The site on this target, the nitrogen regulatory IIA component of a phosphotransferase system from Oxalobacteraceae, posed a mixed chemical problem. Its helices and loops set hydrophobic side chains among charged and polar ones, so a binder had to cover greasy surface without leaving buried polar groups unpaired. All structures and binding outcomes here were computed, and none was measured.

Target sequence: MNTFSQYLLPENIFLDLRAANKLQAFALIAGLLERNCHINRALVYQKLYERENMDSTGLGSGVAIPHAQVAGIKQPIAAFVRLHAPLDFSAPDEQPVSELFVLLLPVRTTRDHLQILAELAGMLCDPQFRTGLGNAGDVSAVLQCLQKQTLAS

Starting nanobody (VHH): QVQLQESGGGLVQPGGSLTLSCAASGYTSYTFFTGWFRQAPGKENEGVAAISGSGRYTTYADSVKGRFTISRDNAKDTVYLRMNSLKPEDTAIYYCASLRTDLRTGDIHMYWGQGTQVTVSS

Computed backbone of the complex, before any changes:
């Protein structure tokens, strides 16, 4: 099981998030993660915004990997979000994003958070994985798709 | 197709320094990030440092913070890892990896180099 799926709880799989733009999506996600994971929503939003503002996390092919280091968490927190309508992330292929792989990382980590990001990015390189995930219609199907994906390294 | 070529590995004494280079060549692509990963004998591959395509976002494993510096030269499409204060536990094969998007097709690719050995020994 890949490391992203290891930190992804079923309640953090959101399959119909309705947001008008990227920043509203971050605010909604921060609120959901505050409720589900007891982490300060204002801090989560701030850190996702700051990281995104340095370089877009839109990868291309309809996916983005919003991520940030957040003080006060001891382990990574993952979320998967499918947007109701695709949003502009200024992705390099100029295509809007419909699926978000969100990763919140501890500021001081006992494990290398780069490995988590690299494994996630490697999974997203597989077009069959992306297509299978896009066809997953409920939380259980999404989780199975994510948990079955072979690690790239 | 993009190809990554690492260089700069070698044998060094504890406390010494090395600079690794990762030169990319091939067709035009957008770089999401380029990073260094290492694998010591009997251990899993671990991330060391990464830098975004713009150079504005860098991140480091806790074990190398303050000792290693990642940087890039966009004109040469080359990423550097300056390694100072090397310790025996830094001994590993170091791999460059780059996540890129093909600007013509939108396809996402992860490229890996062949690796360069760094050995820190008395």
């Amino acid at each position: 099981m890949n490391t992203f799926s290891q930190y992804l709880l079923p309640e953090n799989i959101f399959l119909d998030l309705r947001a008008a733009n990227k920043l509203q999506a971050f605010a909604l996600i921060a609120g959901l993660l505050e409720r589900n994971c007891h982490i300060n929503r204002a801090l989560v939003y701030q850190k996702l915004y700051e990281r995104e503002n340095m370089d877009s996390t839109g990868l291309g092919s309809g996916v983005a990997i919003p991520h940030a280091q957040v003080a006060g968490i001891k382990q990574p927190i993952a979320a998967f979000v499918r947007l109701h309508a695709p949003l502009d992330f200024s992705a390099p292929d100029e295509q809007p994003v419909s699926e978000l792989f969100v990763l919140l990382l501890p500021v001081r980590t006992t494990r290398d958070h780069l490995q988590i990001l690299a494994e996630l990015a490697g999974m997203l390189c597989d077009p069959q994985f992306r297509t299978g995930l896009g066809n997953a219609g409920d939380v259980s199907a999404v989780l199975q798709c994510l948990q079955k994906q072979t690690l790239a390294s | 197709q993009v190809q990554l070529q690492e260089s700069g590995g070698g044998l060094v004494q504890p406390g010494g320094s090395l600079t690794l280079s990762c030169a990319a060549s091939g067709y035009t692509s957008y770089t999401f990030f380029t990073g260094w990963f290492r694998q010591a004998p009997g251990k899993e591959n671990e991330g060391v440092a990464a830098i975004s395509g713009s150079g504005r976002y860098t991140t480091y494993a806790d074990s190398v913070k303050g000792r290693f510096t990642i940087s890039r030269d966009n004109a040469k499409d080359t990423v550097y890892l300056r390694m100072n204060s090397l310790k025996p536990e830094d001994t590993a094969i170091y791999y460059c990896a780059s996540l890129r998007t093909d600007l013509r097709t939108g396809d996402i690719h992860m490229y890996w180099g062949q690796g360069t050995q760094v050995t820190v020994s008395s």

Residues are numbered sequentially along each chain, not by an antibody scheme. Each round changed the nanobody and compared the result with the working design, the best so far. Only improvements were carried forward.

## Round 1: R56P

R56, in CDR2, only grazed the target's M54. Proline there greatly reduced predicted binding, and no reliable pose emerged. So light a contact hardly explains the loss; proline may have distorted the loop.

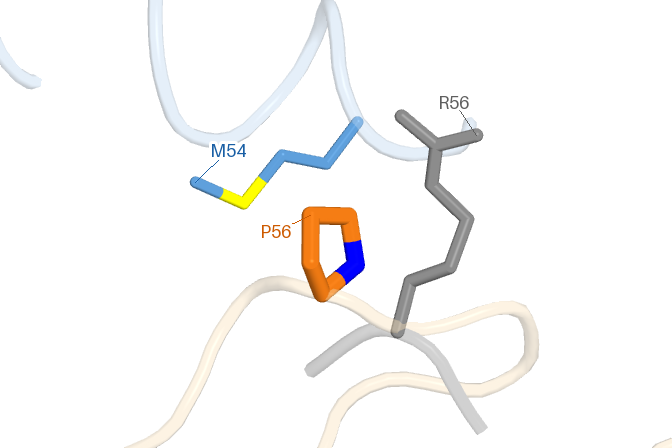
R56P near target M54, with the old side chain gray, the new one orange and target residues blue. Throughout, dashed lines are the polar contacts of just the one model drawn; a bond that most other predictions lack is treated as absent in the text.

## Round 2: D107H

D107, in CDR3, had no lasting contact with the target. With histidine, predicted binding was reduced and the placement became uncertain. The contacts offered no explanation, though the acid may have supported the loop's shape.

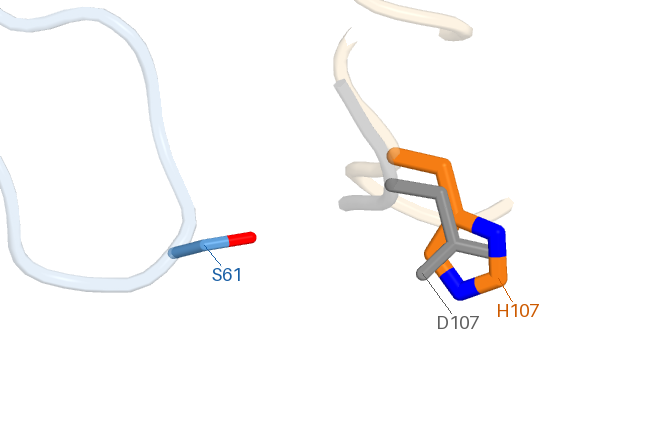
D107H near target S61.

## Round 3: S54T

S54, in CDR2, hydrogen-bonded to the target's D55. Threonine left predicted binding essentially unchanged. It preserved the bond and also rested against D55, suggesting that the extra methyl group was accommodated but added little.

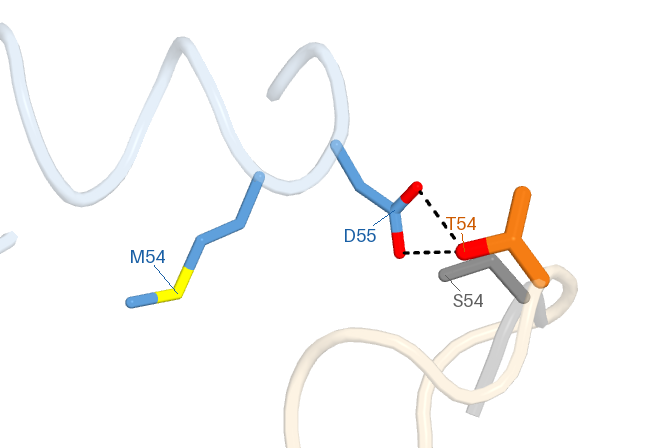
S54T beside target M54 and D55.

## Round 4: I108G and H109L

In CDR3, I108 lay against target L59, G60 and C125, while H109 brushed C125. Together the changes reduced predicted binding sharply, leaving no dependable pose. Removing the isoleucine's hydrophobic bulk was a plausible cause, but the two effects could not be separated.

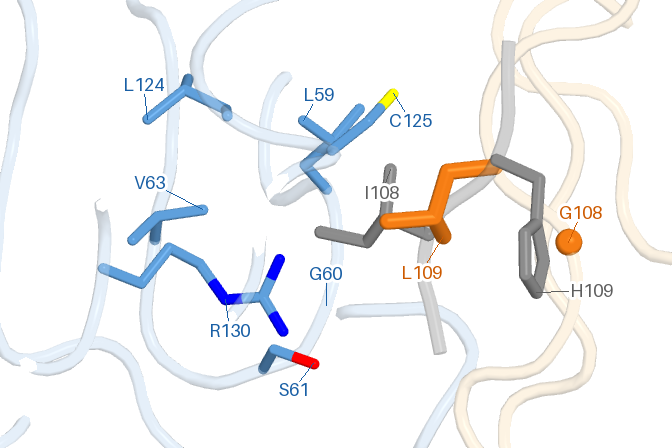
I108G and H109L, laid onto the earlier pose, near target L59, G60 and C125.

## Round 5: S52N

S52, in CDR2, also hydrogen-bonded to target D55. Predicted binding was reduced with asparagine. The bond survived, and the nanobody's framework residue F37 gained contact with target Q115, so no lost contact accounted for the result. The larger amide may have fitted less comfortably.

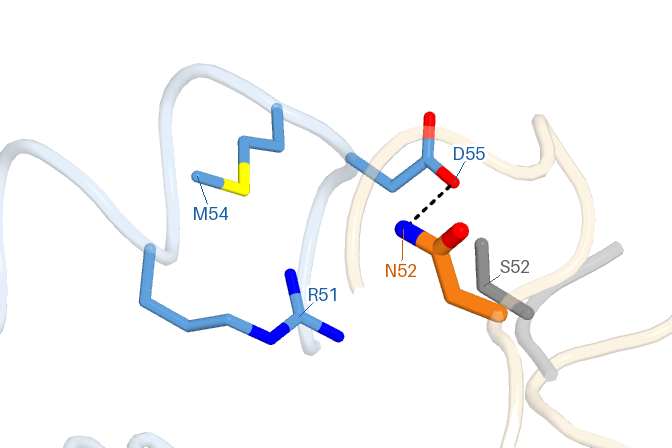
S52N with target R51, M54 and D55.

## Round 6: G106S

G106, in CDR3, bonded to target S61 through its backbone. Serine improved predicted binding and entered the working design. It kept that bond, added hydrogen bonds to target D93 and Q95, and nestled against D93. A small hydroxyl pairing with these polar groups probably supplied the gain, even as the nanobody's L99 lost touch with target L59.

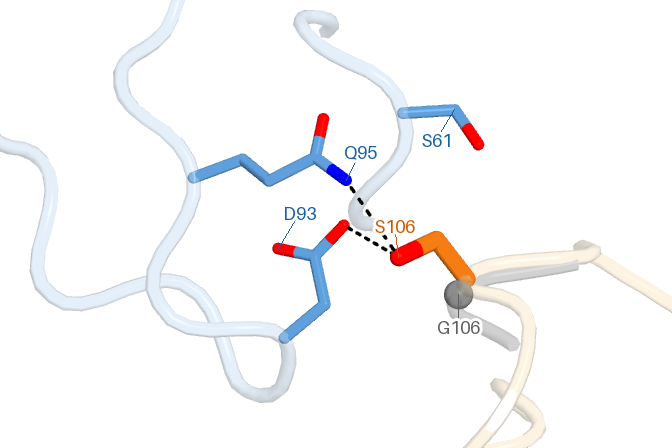
G106S with target S61, D93 and Q95.

## Round 7: L99M

L99, in CDR3, rested on target A121. The change to methionine reduced predicted binding. M99 reached both A121 and L59 on the target, so wider contact did not help; ordering a more flexible side chain may have cost more than it returned.

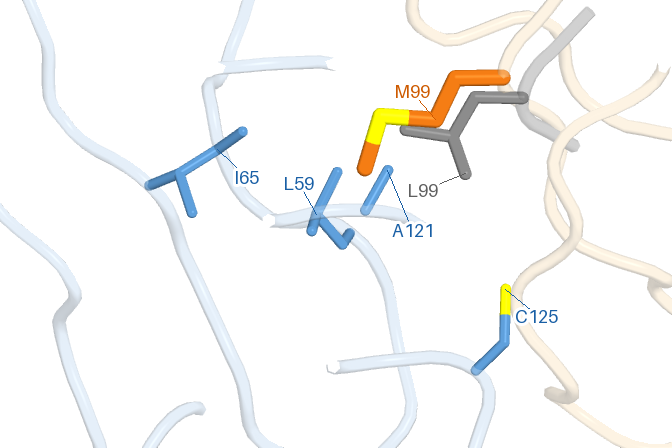
L99M among target L59, I65, A121 and C125.

## Round 8: S52D

S52 sat against target D55 and hydrogen-bonded to it. Aspartate brought a large reduction in predicted binding, and the complex could not be placed reliably. The likely reason was repulsion between neighbouring carboxylates, on top of the extra bulk that asparagine had also introduced.

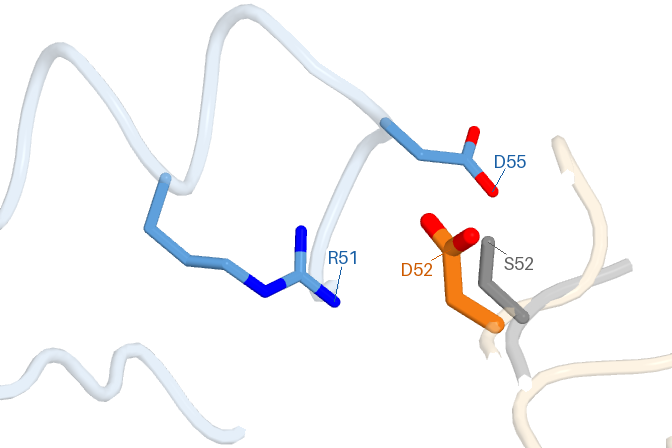
S52D near target R51 and D55.

## Round 9: F32I

F32, in CDR1, covered target T57, L59 and I65. Predicted binding was greatly reduced with isoleucine, and no trustworthy pose remained. Hydrophobicity alone was evidently insufficient, and branching so close to the backbone may have fitted poorly.

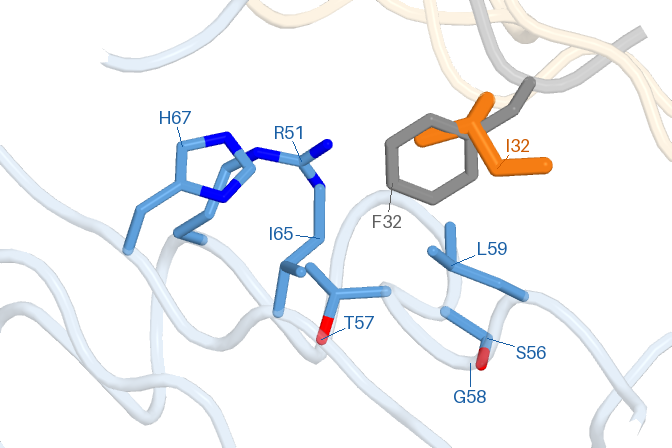
F32I near target T57, L59, I65 and H67.

## Round 10: M110Y

M110, in CDR3, lightly touched target A118, A121 and C125. With tyrosine, predicted binding stayed about the same. The ring settled against both alanines, and the nanobody's L99 regained target L59. This helical surface apparently had room for a ring without rewarding it.

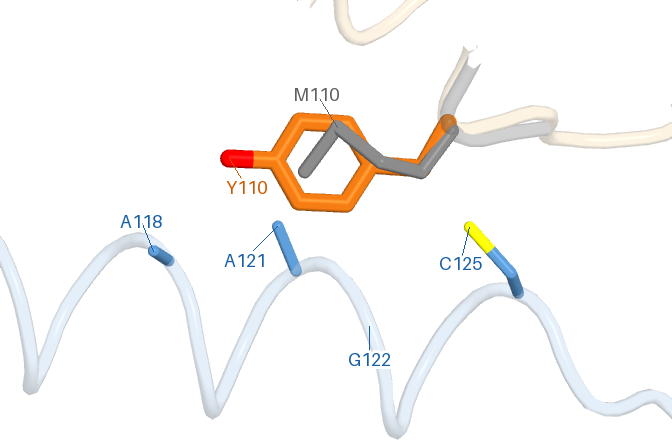
M110Y beside target A118, A121 and C125.

## Round 11: R56F

In the current working design, R56 lay along target M54, hydrogen-bonded to its backbone and formed a salt bridge with target D55. Phenylalanine strongly reduced predicted binding. F56 merely skimmed M54, although the nanobody's L99 again reached target L59. Losing the arginine's polar interactions beside an acidic residue probably contributed.

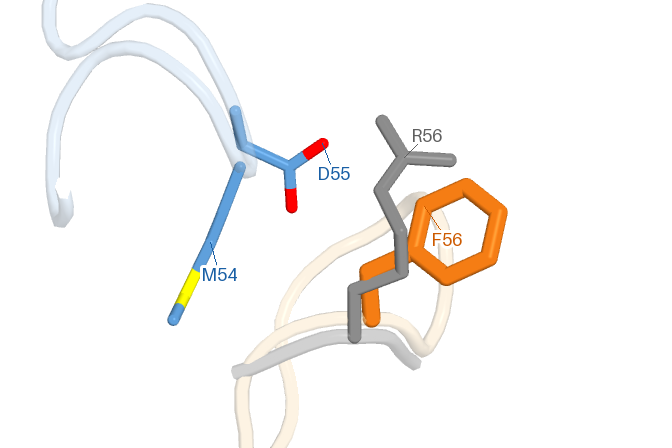
R56F with target M54 and D55.

## Round 12: L103D

L103, in CDR3, leaned on target P92. Predicted binding was much reduced by aspartate, which gave no credible pose. A carboxylate is a poor partner for a nonpolar proline ring, and the target's adjacent D93 may have repelled it.

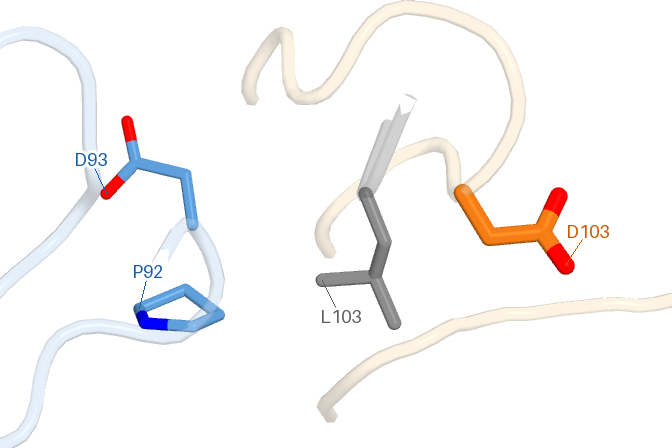
L103D near target P92 and D93.

## Round 13: F32L and Y57R

F32 contacted target T57, L59 and I65, while Y57, in CDR2, lay against target R51 and M54. The pair reduced predicted binding severely, and the pose was unresolved. Leucine may have fitted badly, or the new arginine may have been repelled by R51; neither was tested alone.

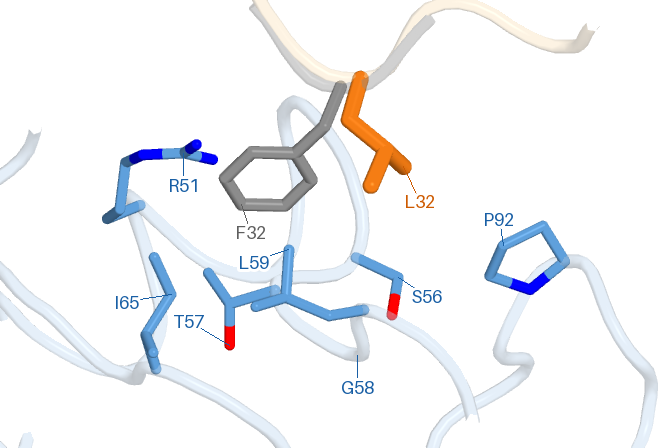
F32L, laid onto the earlier pose, near target T57, L59 and I65.

## Round 14: R56I and S106R

R56 engaged target M54 and D55, and S106 hydrogen-bonded to target S61, D93 and Q95. A large reduction in predicted binding followed. I56 retained only nonpolar contact with M54. R106 kept the backbone bond to S61 and lay against D93 and Q95 without bonding to them. Both sites lost polar interactions, so either could have been responsible.

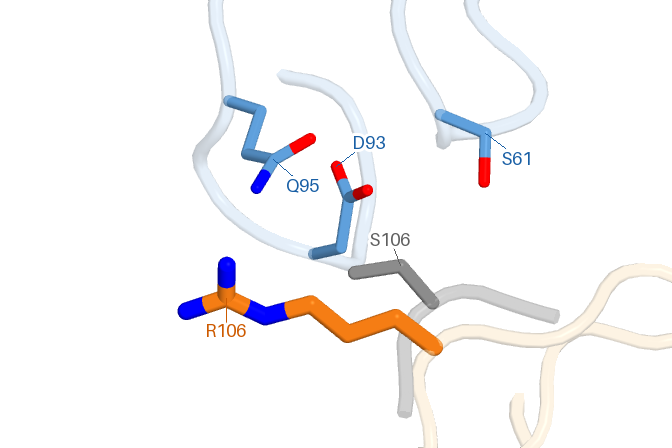
S106R with target S61, D93 and Q95.

## Round 15: S106H and H109F

S106 bonded to target S61, D93 and Q95, whereas H109 made glancing contact with target C125. The combination left predicted binding effectively unchanged. H106 kept the bonds to S61 and D93 but simply rested against Q95, F109 remained peripheral, and the nanobody's L103 gained contact with D93. Retaining a hydrogen bond to D93 may have been enough.

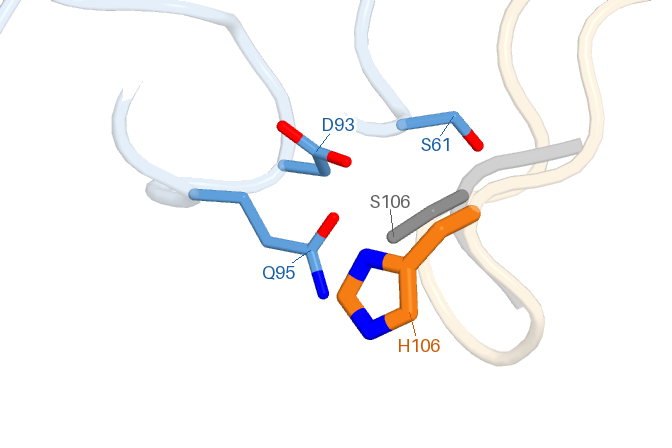
S106H with target S61, D93 and Q95.

## Round 16: S54K and D107E

S54 hydrogen-bonded to target D55, and D107 now grazed target S61. Predicted binding was improved, and both changes joined the working design. K54 lay against D55 and bonded to it through the backbone, E107 still only grazed S61, and the nanobody's L99 recovered target L59. A positive charge near D55 may have helped, but no salt bridge appeared and neither change was isolated.

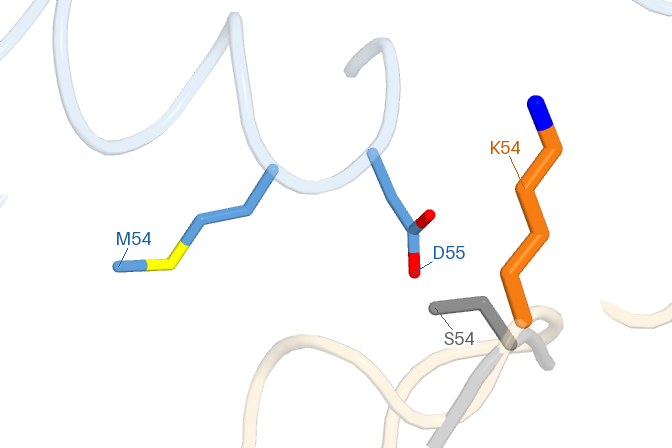
S54K beside target M54 and D55.

## Round 17: F32N

F32 still spanned target T57, L59 and I65. Asparagine improved predicted binding and was carried forward. N32 touched only L59, so the contacts did not explain the gain. A compact amide may have suited the nearby loop backbone better than isoleucine or leucine, although those were tried in an earlier working design.

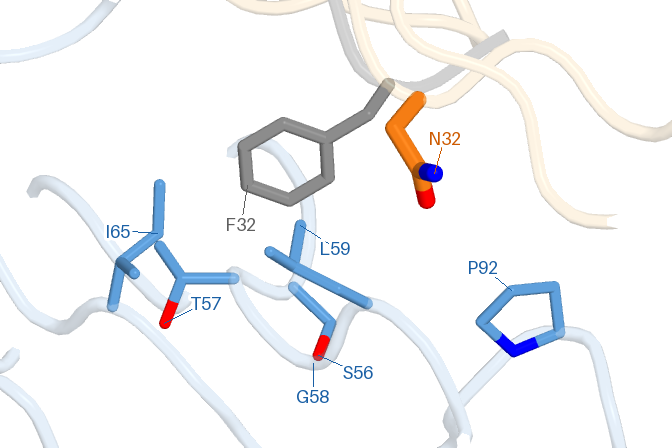
F32N near target T57, L59 and I65.

## Round 18: I108N

I108 sat against target L59 and C125. Asparagine reduced predicted binding markedly, with no convincing pose. An amide of similar size could not stand in for isoleucine, suggesting that this patch needed a hydrophobic partner, consistent with round 4.

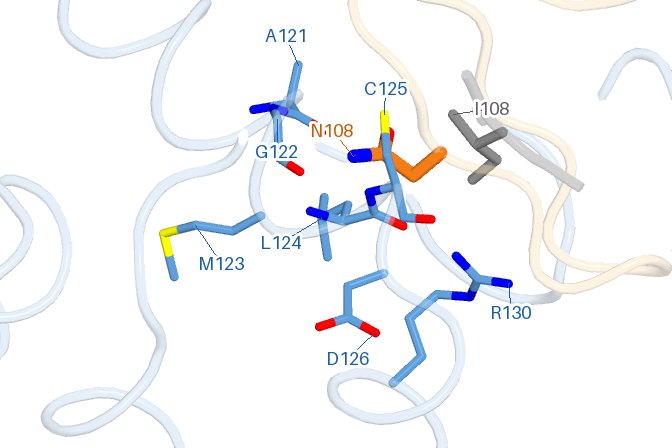
I108N, laid onto the earlier pose, near target A121, L124 and C125.

## What the predictions favor

The best design came from round 17 and carried F32N, S54K, G106S and D107E. Its predicted binding was greatly improved over the start, and its modelled interface was confident.

Final nanobody: QVQLQESGGGLVQPGGSLTLSCAASGYTSYTNFTGWFRQAPGKENEGVAAISGKGRYTTYADSVKGRFTISRDNAKDTVYLRMNSLKPEDTAIYYCASLRTDLRTSEIHMYWGQGTQVTVSS

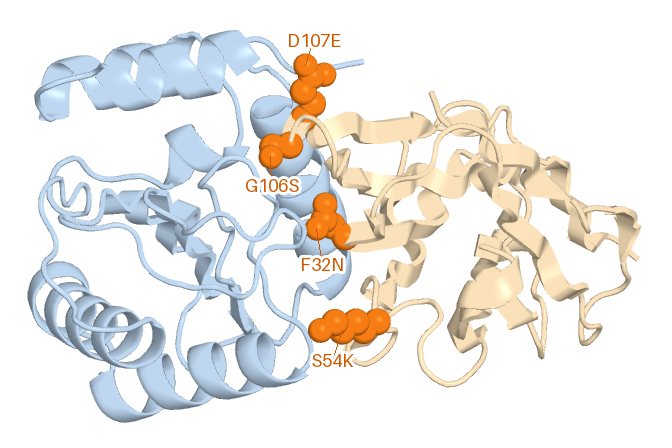
The final complex, with the target pale blue, the nanobody pale orange and side chains that differ from the start as orange spheres.

The predictions favored hydrophobic CDR3 side chains over the target's nonpolar patches: I108 on L59 and C125, L103 on P92, and L99 on L59 and A121. At nanobody position 106 they favored a hydrogen-bonding partner for target D93, with serine also reaching Q95. Around target D55, the preferred CDR2 had a small serine at 52, arginine at 56 and lysine at 54, the last supported only alongside E107. R56 showed only its contact with target M54 in the final model, yet every variant replacing it fared far worse. Position 32 did best with asparagine, despite touching less of the target.

Other nanobody contacts were never tested individually. These included Y57 with target R51 and M54, T59 with target H113, and the framework's F37 with target L114, Q115 and A118, and E46 with target R111.

The predictions disfavored aspartate at nanobody positions 52 and 103, both near target acids, as well as a polar side chain at 108, proline or hydrophobic residues at 56, isoleucine at 32 and histidine at 107. Extra contact alone, as at 99 and 110, brought no predicted gain.